User: A phenylalanine just ahead of a tail of prolines and glycines marks this site on the bacterial molybdopterin synthase sulfur carrier subunit.

The target sequence is: MIKIKFYSLLRWELKCSELDIDATGISIREVINEAEKKIGKKIFHLITDAEAKLSRGTIILINGRNIVHLQEFATIVRSDDLISIFPPGGGG

The starting minibinder, 87 residues long, is: PSVKEIIREIILFLKRLYKKGADLKTFRSVFKIAMKILKKQVKKEDTEKSRLAYEEFENMFKIFLESMKKAKNPEDVLSSMHLYFFQ

Backbone model:
Amino acid sequence: MIKIKFYSLLRWELKCSELDIDATGISIREVINEAEKKIGKKIFHLITDAEAKLSRGTIILINGRNIVHLQEFATIVRSDDLISIFPPGGGG
Amino acid sequence: PSVKEIIREIILFLKRLYKKGADLKTFRSVFKIAMKILKKQVKKEDTEKSRLAYEEFENMFKIFLESMKKAKNPEDVLSSMHLYFFQ
Repeated sequence: MIKIKFYSLLRWELKCSELDIDATGISIREVINEAEKKIGKKIFHLITDAEAKLSRGTIILINGRNIVHLQEFATIVRSDDLISIFPPGGGG
Repeated sequence: PSVKEIIREIILFLKRLYKKGADLKTFRSVFKIAMKILKKQVKKEDTEKSRLAYEEFENMFKIFLESMKKAKNPEDVLSSMHLYFFQ
């Protein structure tokens, strides 16, 4: 299972702090799509800008690695990976 | 100083300790002290913004401690903390 942890205001917006996705070998973008289906709420729009790029101030970690140092939303995630998502900070 | 200013100073201090090769025990001690100092200032400010910053910092610091414990990407977590709070 891929595990996603949502932090800060994202938890309140989604009414969800943590989610498991039964998948492997899919991109972060696809993991987010599956999470949206599972909870019935938009996630991608909360963490991206108008050009569908990661919004300023958002941090996404895969096992502690920041996706900006990987392939961003195209980064492949495997079973047992932990994804941590921090939305733009409350003071900016 | 504000909650955010204190957080920023703590992050700079963590980066210096990391460069010097400080161990997990040291970072755990810093965590306890840092959260006490921040909690006090959060109560003074009494704003949702300061409570959120405290929670965000606490959670990222815990991820950093876990990365140190497992020897998985602690430097990357620390730089992400810097990016998050220095914007």

How do they meet?

Model: All structures and effects described here come from computation, not from experiment. The binder mainly uses its third and fourth helices. Its Asn59, Met60, Ile63 and Tyr84 gather around that phenylalanine, the target's Phe86. Helix 3 also makes polar contacts with the target's Ser8 and Arg11, while helix 4 and the loop before it meet the target's stretch from Asn63 to His69.

User: The first round is Asp76→Glu in helix 4. The aspartate forms a salt bridge with the target's Arg65 and hydrogen bonds with its His69 and Asn66 backbone. What happens?

Model: Predicted binding is stronger, and this becomes the running best. Glu76 keeps the backbone bond and lies against the target's Arg65, Asn66 and His69, though the salt bridge and His69 bond are gone. The binder's Tyr84 gains a hydrogen bond to the target's Gly89 backbone. The extra methylene probably lets the side chain settle more fully along this stretch.

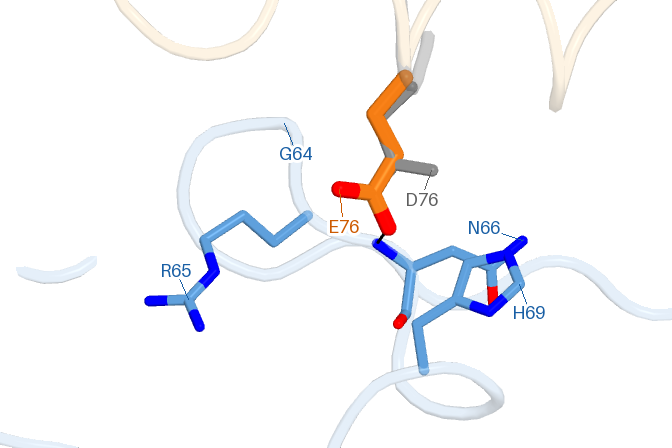
Asp76→Glu, with the old side chain gray, the new one orange, and the target's Gly64, Arg65, Asn66 and His69 blue. In every panel, a dashed line is a polar contact in that particular model; the text follows the consensus of the predictions, so the two can differ.

User: The binder's loop residue Asn73 touches the target's Arg65 and hydrogen bonds to its Asn63 backbone. How does Asn73→Gln fare?

Model: The modelled interface deteriorates. Gln73 still touches Arg65 but loses the hydrogen bond, and the binder's Glu76 fits less closely against the target's Asn66. The longer amide may overshoot its backbone partner, so Asn73 stays.

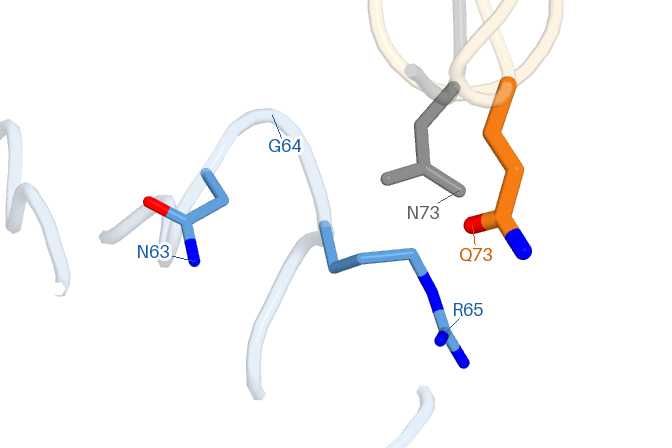
Asn73→Gln beside the target's Asn63, Gly64 and Arg65.

User: In helix 3, Glu56 rests against the target's Ser8 and hydrogen bonds to it. What about Glu56→Phe?

Model: It is strongly disfavored by the calculation. No reliable binding arrangement emerges, so there are no new contacts to describe. A phenyl ring cannot replace the hydrogen bond and may be too bulky here.

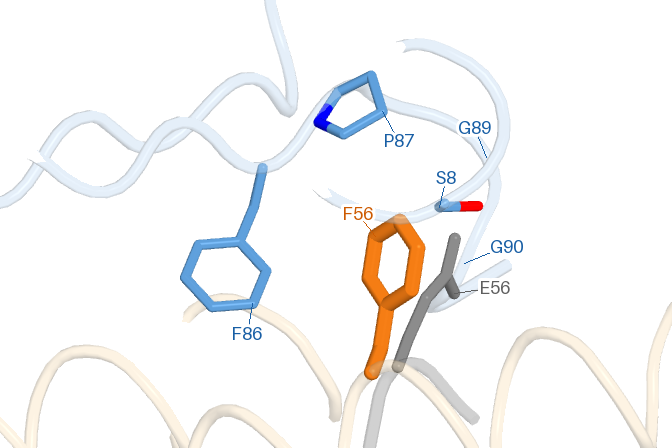
Glu56→Phe with the target's Ser8, Phe86, Pro87, Gly89 and Gly90.

User: Ser80, in helix 4, hydrogen bonds to the target's Asn66. What does Ser80→Leu do?

Model: Predicted binding is far weaker, and the binder cannot be placed with confidence. Leucine removes the hydroxyl and adds bulk where the two proteins presumably sit close together.

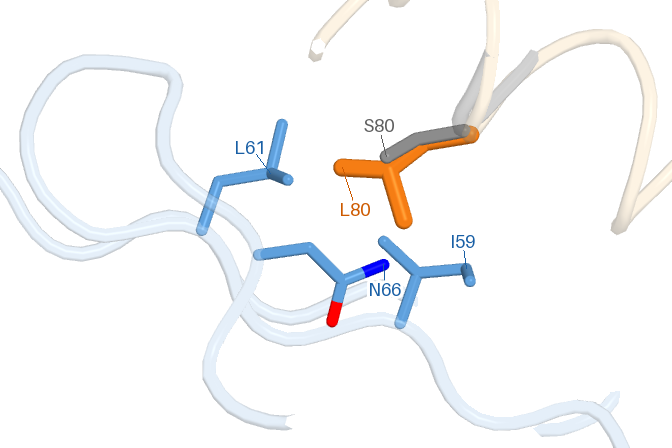
Ser80→Leu laid onto the earlier design's pose, near the target's Ile59, Leu61 and Asn66.

User: The binder's Glu76 lies along the target's Arg65, Asn66 and His69, bonding to the Asn66 backbone. What follows from Glu76→Asn?

Model: The calculation disfavors it, and Glu76 is kept. Asn76 retains only the contact with Arg65. Length alone seems an incomplete explanation, since the equally short aspartate makes the backbone bond, so the negative charge probably helps too.

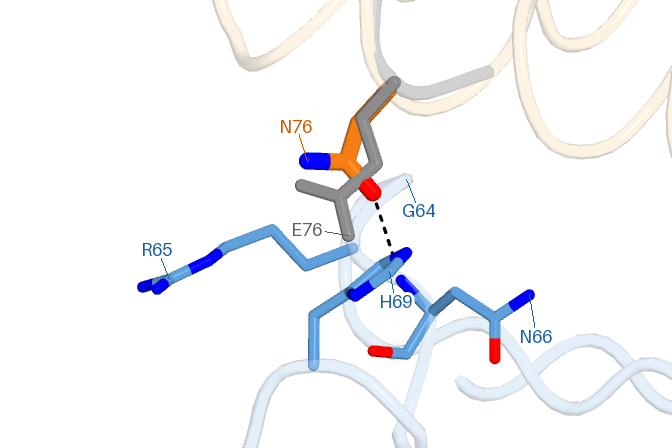
Glu76→Asn alongside the target's Gly64, Arg65, Asn66 and His69.

User: And Ser80→Ile, again replacing the binder's serine that bonds to the target's Asn66?

Model: The modelled interface deteriorates sharply, leaving no trustworthy pose. Together with leucine, this suggests that the position needs something small, polar or both, although these mutations cannot separate size from hydrogen bonding.

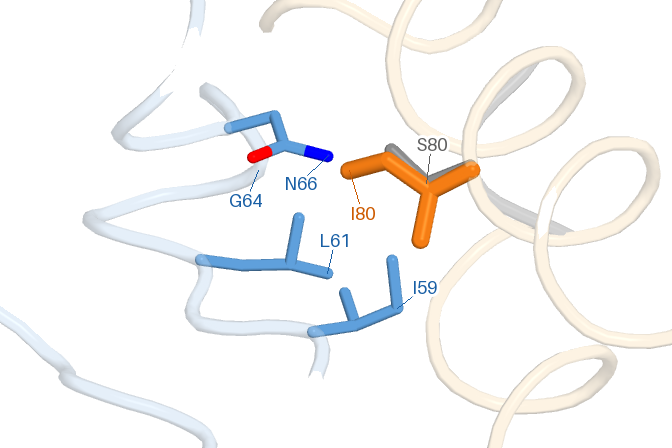
Ser80→Ile laid onto the earlier design's pose, with the target's Ile59, Leu61, Gly64 and Asn66.

User: Met60 in helix 3 sits against the target's Ile59 and Phe86. How does Met60→Phe turn out?

Model: The modelled interface improves, and Phe60 joins Glu76 in the running best. The ring keeps both partners and also reaches the target's Leu61. A flat, rigid side chain plausibly covers these hydrophobic strand residues better than flexible methionine. Elsewhere, the binder's Asn73 meets the target's Gly64, its Glu76 trades packing for a hydrogen bond with the target's His69, and its Tyr84 loses the bond to the target's Gly89.

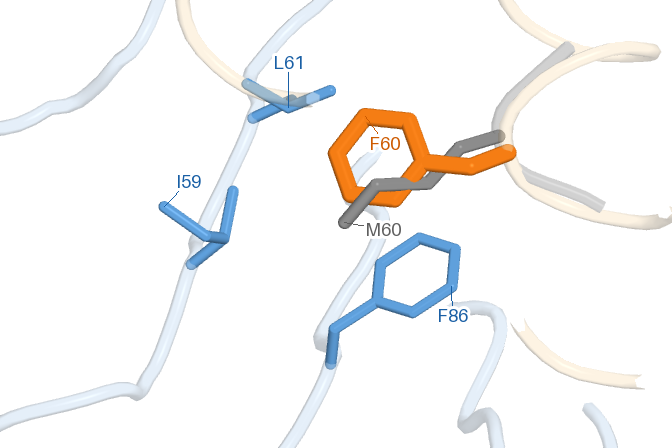
Met60→Phe facing the target's Ile59, Leu61 and Phe86.

User: Next door, the binder's Asn59 contacts the target's Tyr7 and Phe86. What is the effect of Asn59→Ile?

Model: Predicted binding becomes much weaker. Ile59 touches the same rings, and the small shifts elsewhere do not explain so large a drop. One possibility is that a side chain branching close to the backbone props the helix away from the target.

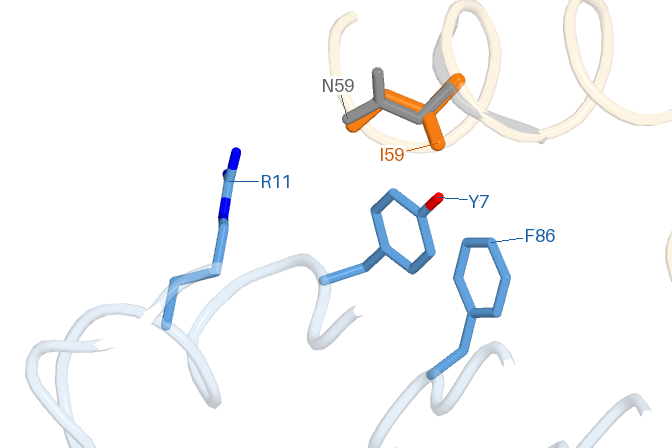
Asn59→Ile near the target's Tyr7, Arg11 and Phe86.

User: The binder's Phe60 covers the target's Ile59, Leu61 and Phe86. What comes of Phe60→Tyr?

Model: This mutation is heavily disfavored by the calculation. Tyr60 holds on to Leu61 and Phe86 but loses Ile59, and the binder's Asn73 leaves the target's Gly64. The added hydroxyl is probably costly to bury in a nonpolar patch and may shift the ring.

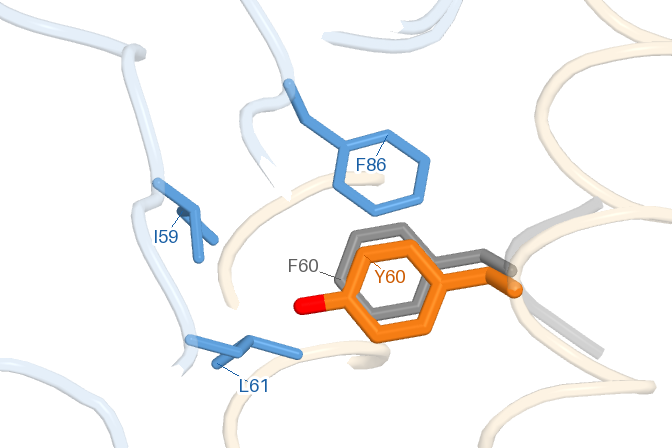
Phe60→Tyr with the target's Ile59, Leu61 and Phe86.

User: Starting from the same phenylalanine and its contacts, what about Phe60→Trp?

Model: Predicted binding is weaker, though by less than with tyrosine, and Phe60 stays. Trp60 keeps the same partners, and the binder's Ser80 even gains contact with the target's Ile59, so the contacts do not account for the result. The larger ring may simply fit less comfortably.

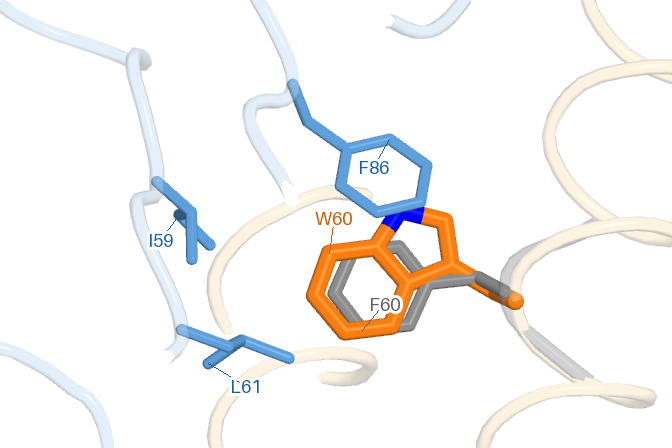
Phe60→Trp beside the target's Ile59, Leu61 and Phe86.

User: Back at the binder's Asn59, which leans on the target's Tyr7 and Phe86, how does Asn59→Gly do?

Model: The calculation favors it, so the running best now carries Gly59, Phe60 and Glu76. Glycine only grazes those rings, and the binder's Ile63 and Asn73 lose the target's Tyr7 and Gly64, respectively. Earlier in helix 3, however, Glu48 and Leu52 reach the target's Trp12, and Ala53 meets its Gly90. Glycine usually destabilizes a helix, but removing the side chain may let this one settle closer, which would also fit the isoleucine result.

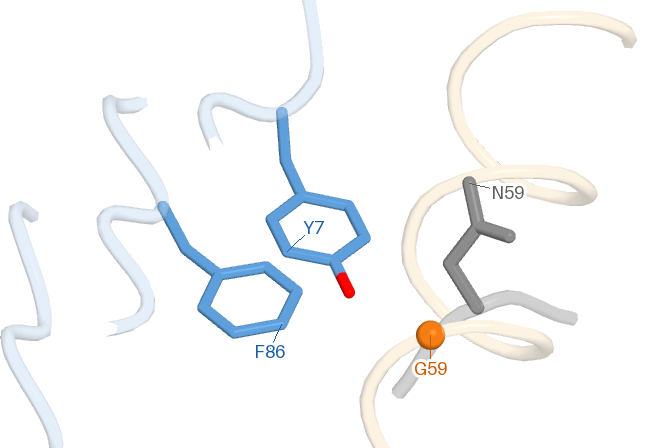
Asn59→Gly opposite the target's Tyr7 and Phe86.

User: Leu52 in helix 3 now touches the target's Ser8, Leu9 and Trp12. What does Leu52→Glu bring?

Model: Predicted binding is about the same, and the running best stands. Glu52 keeps Ser8, gives up Leu9 and Trp12, and hydrogen bonds to the target's Gly90 backbone. The new bond may offset the lost hydrophobic contact.

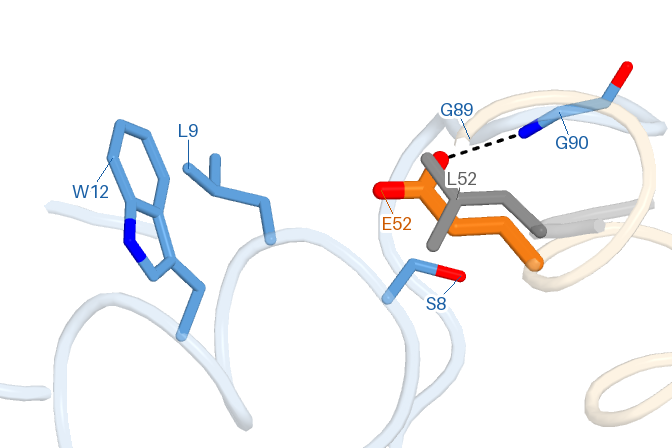
Leu52→Glu among the target's Ser8, Leu9, Trp12, Gly89 and Gly90.

User: Its neighbour Ala53 lies against the target's Gly90. What happens with Ala53→Leu?

Model: The modelled interface deteriorates. Leu53 still meets Gly90, but the binder's Leu52 loses the target's Trp12, and its Tyr84 loses the target's Gly92. Extra bulk probably disturbs how the glycine tail lies against the binder.

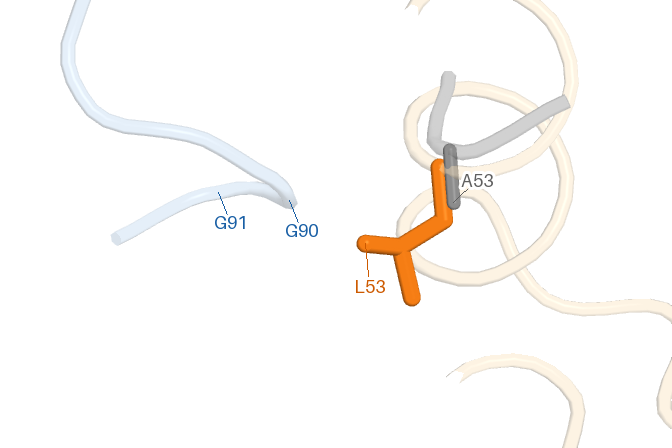
Ala53→Leu next to the target's Gly90 and Gly91.

User: Further along helix 3, Ser67 just brushes the target's Asn63 and Gly64. And Ser67→Asn?

Model: The calculation has no real preference, so serine remains. Asn67 makes the same glancing contact, apparently too peripheral to matter.

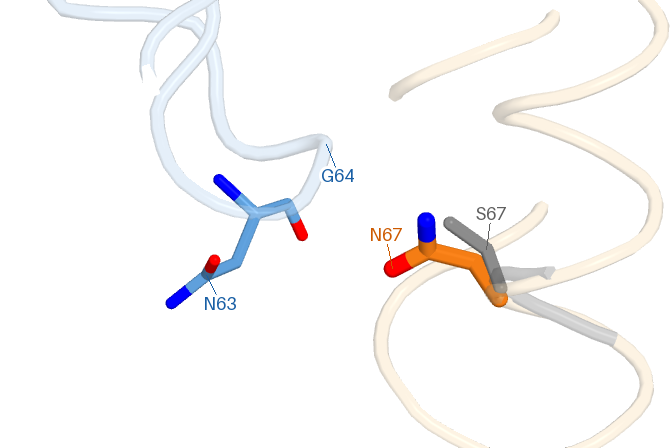
Ser67→Asn near the target's Asn63 and Gly64.

User: What about Leu52→Phe, at the binder's leucine that contacts the target's Ser8, Leu9 and Trp12?

Model: Predicted binding holds level, and leucine is kept. Phe52 touches Ser8 and Leu9 but not Trp12. The binder's Glu56 gains packing with the target's Phe86 and Gly90, while the binder's Lys49 and Ala53 come away from that glycine. The gains and losses seem to cancel.

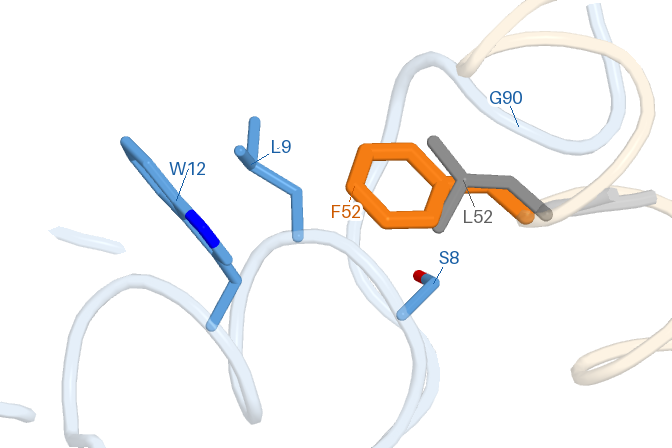
Leu52→Phe with the target's Ser8, Leu9, Trp12 and Gly90.

User: Pro1, at the binder's amino terminus, has no consistent contact with the target. How does Pro1→Met fare?

Model: The modelled interface is essentially unchanged, and the mutation is not carried forward. Methionine finds no lasting partner either, as expected so far from the site.

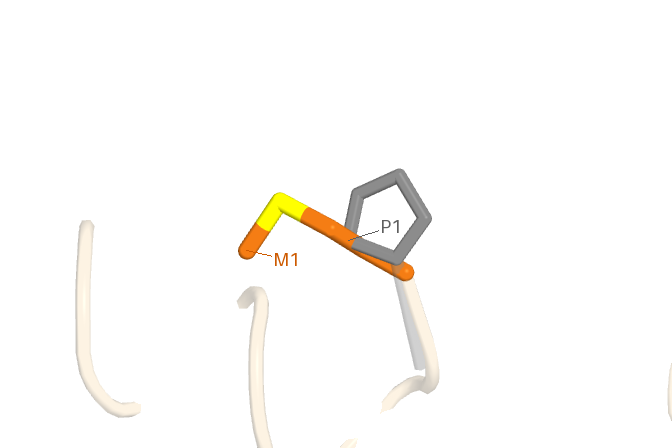
Pro1→Met, with no target residue close enough to be drawn.

User: Asp46, in the loop before helix 3, also lacks a regular partner on the target. What does Asp46→Gly do?

Model: It leaves predicted binding about where it is, so Asp46 stays. Gly46 does not engage the target either. The binder's Glu48 and Leu52 both lose the target's Trp12, which suggests that those contacts contribute little.

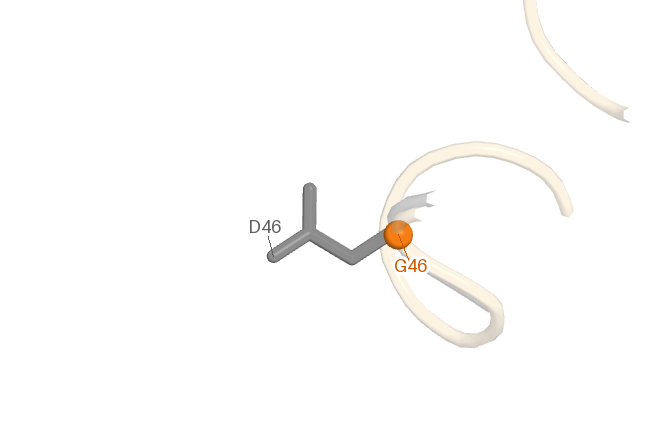
Asp46→Gly, with no target residue within drawing distance.

User: The binder's carboxy-terminal Gln87 rests on the target's Gly57. What is the result of Gln87→His?

Model: It is neither favored nor disfavored by the calculation, and glutamine is retained. His87 instead touches and hydrogen bonds to the target's Arg56, while the contacts with the target's Trp12 again drop away. A hydrogen bond at the rim competes with water and may add little.

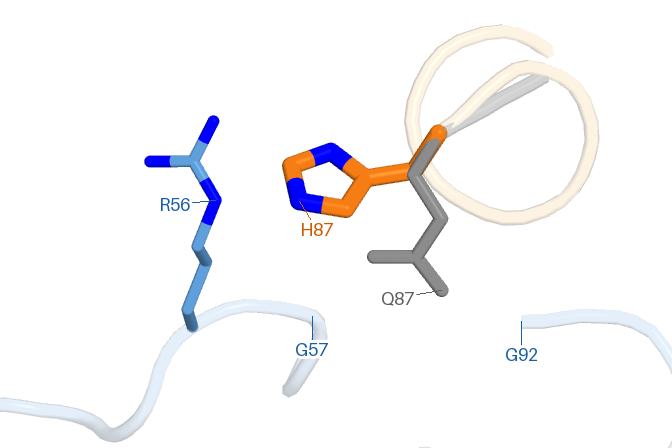
Gln87→His beside the target's Arg56, Gly57 and Gly92.

User: Phe85 in helix 4 lies against the target's Gly91. What about Phe85→Ile?

Model: Predicted binding is far weaker. Ile85 scarcely reaches the target's Gly91 and Gly92. The binder's Lys49 and Ala53 also lose the target's Gly90, and its Glu56 loses the target's Gly89. Glycine leaves the backbone exposed, so a flat ring probably offers the tail a supporting surface that isoleucine cannot.

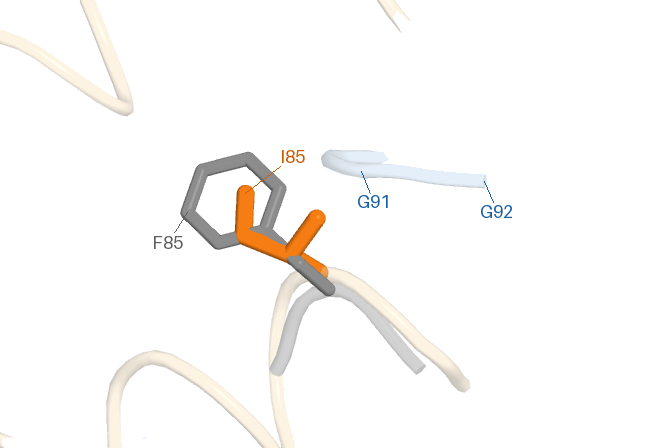
Phe85→Ile with the target's Gly91 and Gly92.

User: Which design is best overall?

Model: It is the one combining Asn59→Gly, Met60→Phe and Asp76→Glu. Its predicted binding is far stronger than that of the starting design, and its interface is modelled with confidence.

Its sequence is: PSVKEIIREIILFLKRLYKKGADLKTFRSVFKIAMKILKKQVKKEDTEKSRLAYEEFEGFFKIFLESMKKAKNPEEVLSSMHLYFFQ

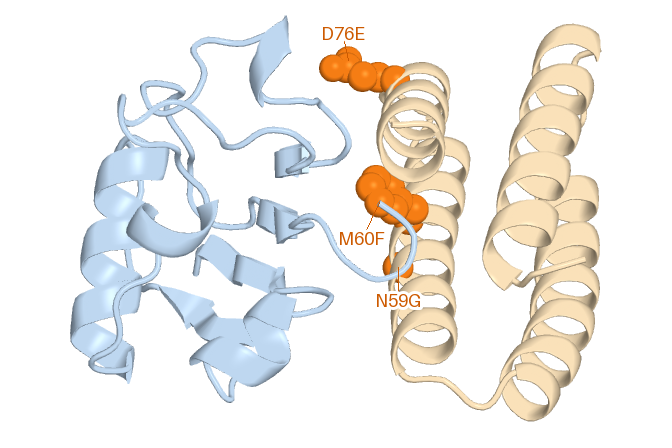
The whole final complex, with the target pale blue, the binder pale orange, and the mutated positions Gly59, Phe60 and Glu76 as orange spheres.

User: What does this target want from a binder?

Model: The predictions favor nonpolar cover for the target's Ile59, Leu61 and Phe86. Phenylalanine at binder position 60 provides it better than methionine, tryptophan or tyrosine, alongside the binder's Ile63, Leu83 and Tyr84, which no mutation tests. At binder position 59, glycine is preferred and isoleucine is to be avoided.

Along the target's stretch from Asn63 to His69, they favor polar side chains of matching reach: the binder's Asn73 and Glu76 for backbone hydrogen bonds, and its small Ser80 for the target's Asn66. Lengthening position 73, shortening position 76 or, above all, putting a bulky hydrophobic residue at 80 weakens predicted binding.

For the target's glycine tail, they favor a small Ala53 and an aromatic Phe85 on the binder, together with its Glu56, which in the final design hydrogen bonds to the target's Ser8 and the backbone of Gly90 and Gly91. Binder positions 1, 46, 52, 67 and 87 tolerate the mutations tried. Around the tail the predictions are stricter, and argue against leucine at binder position 53, phenylalanine at 56 and isoleucine at 85.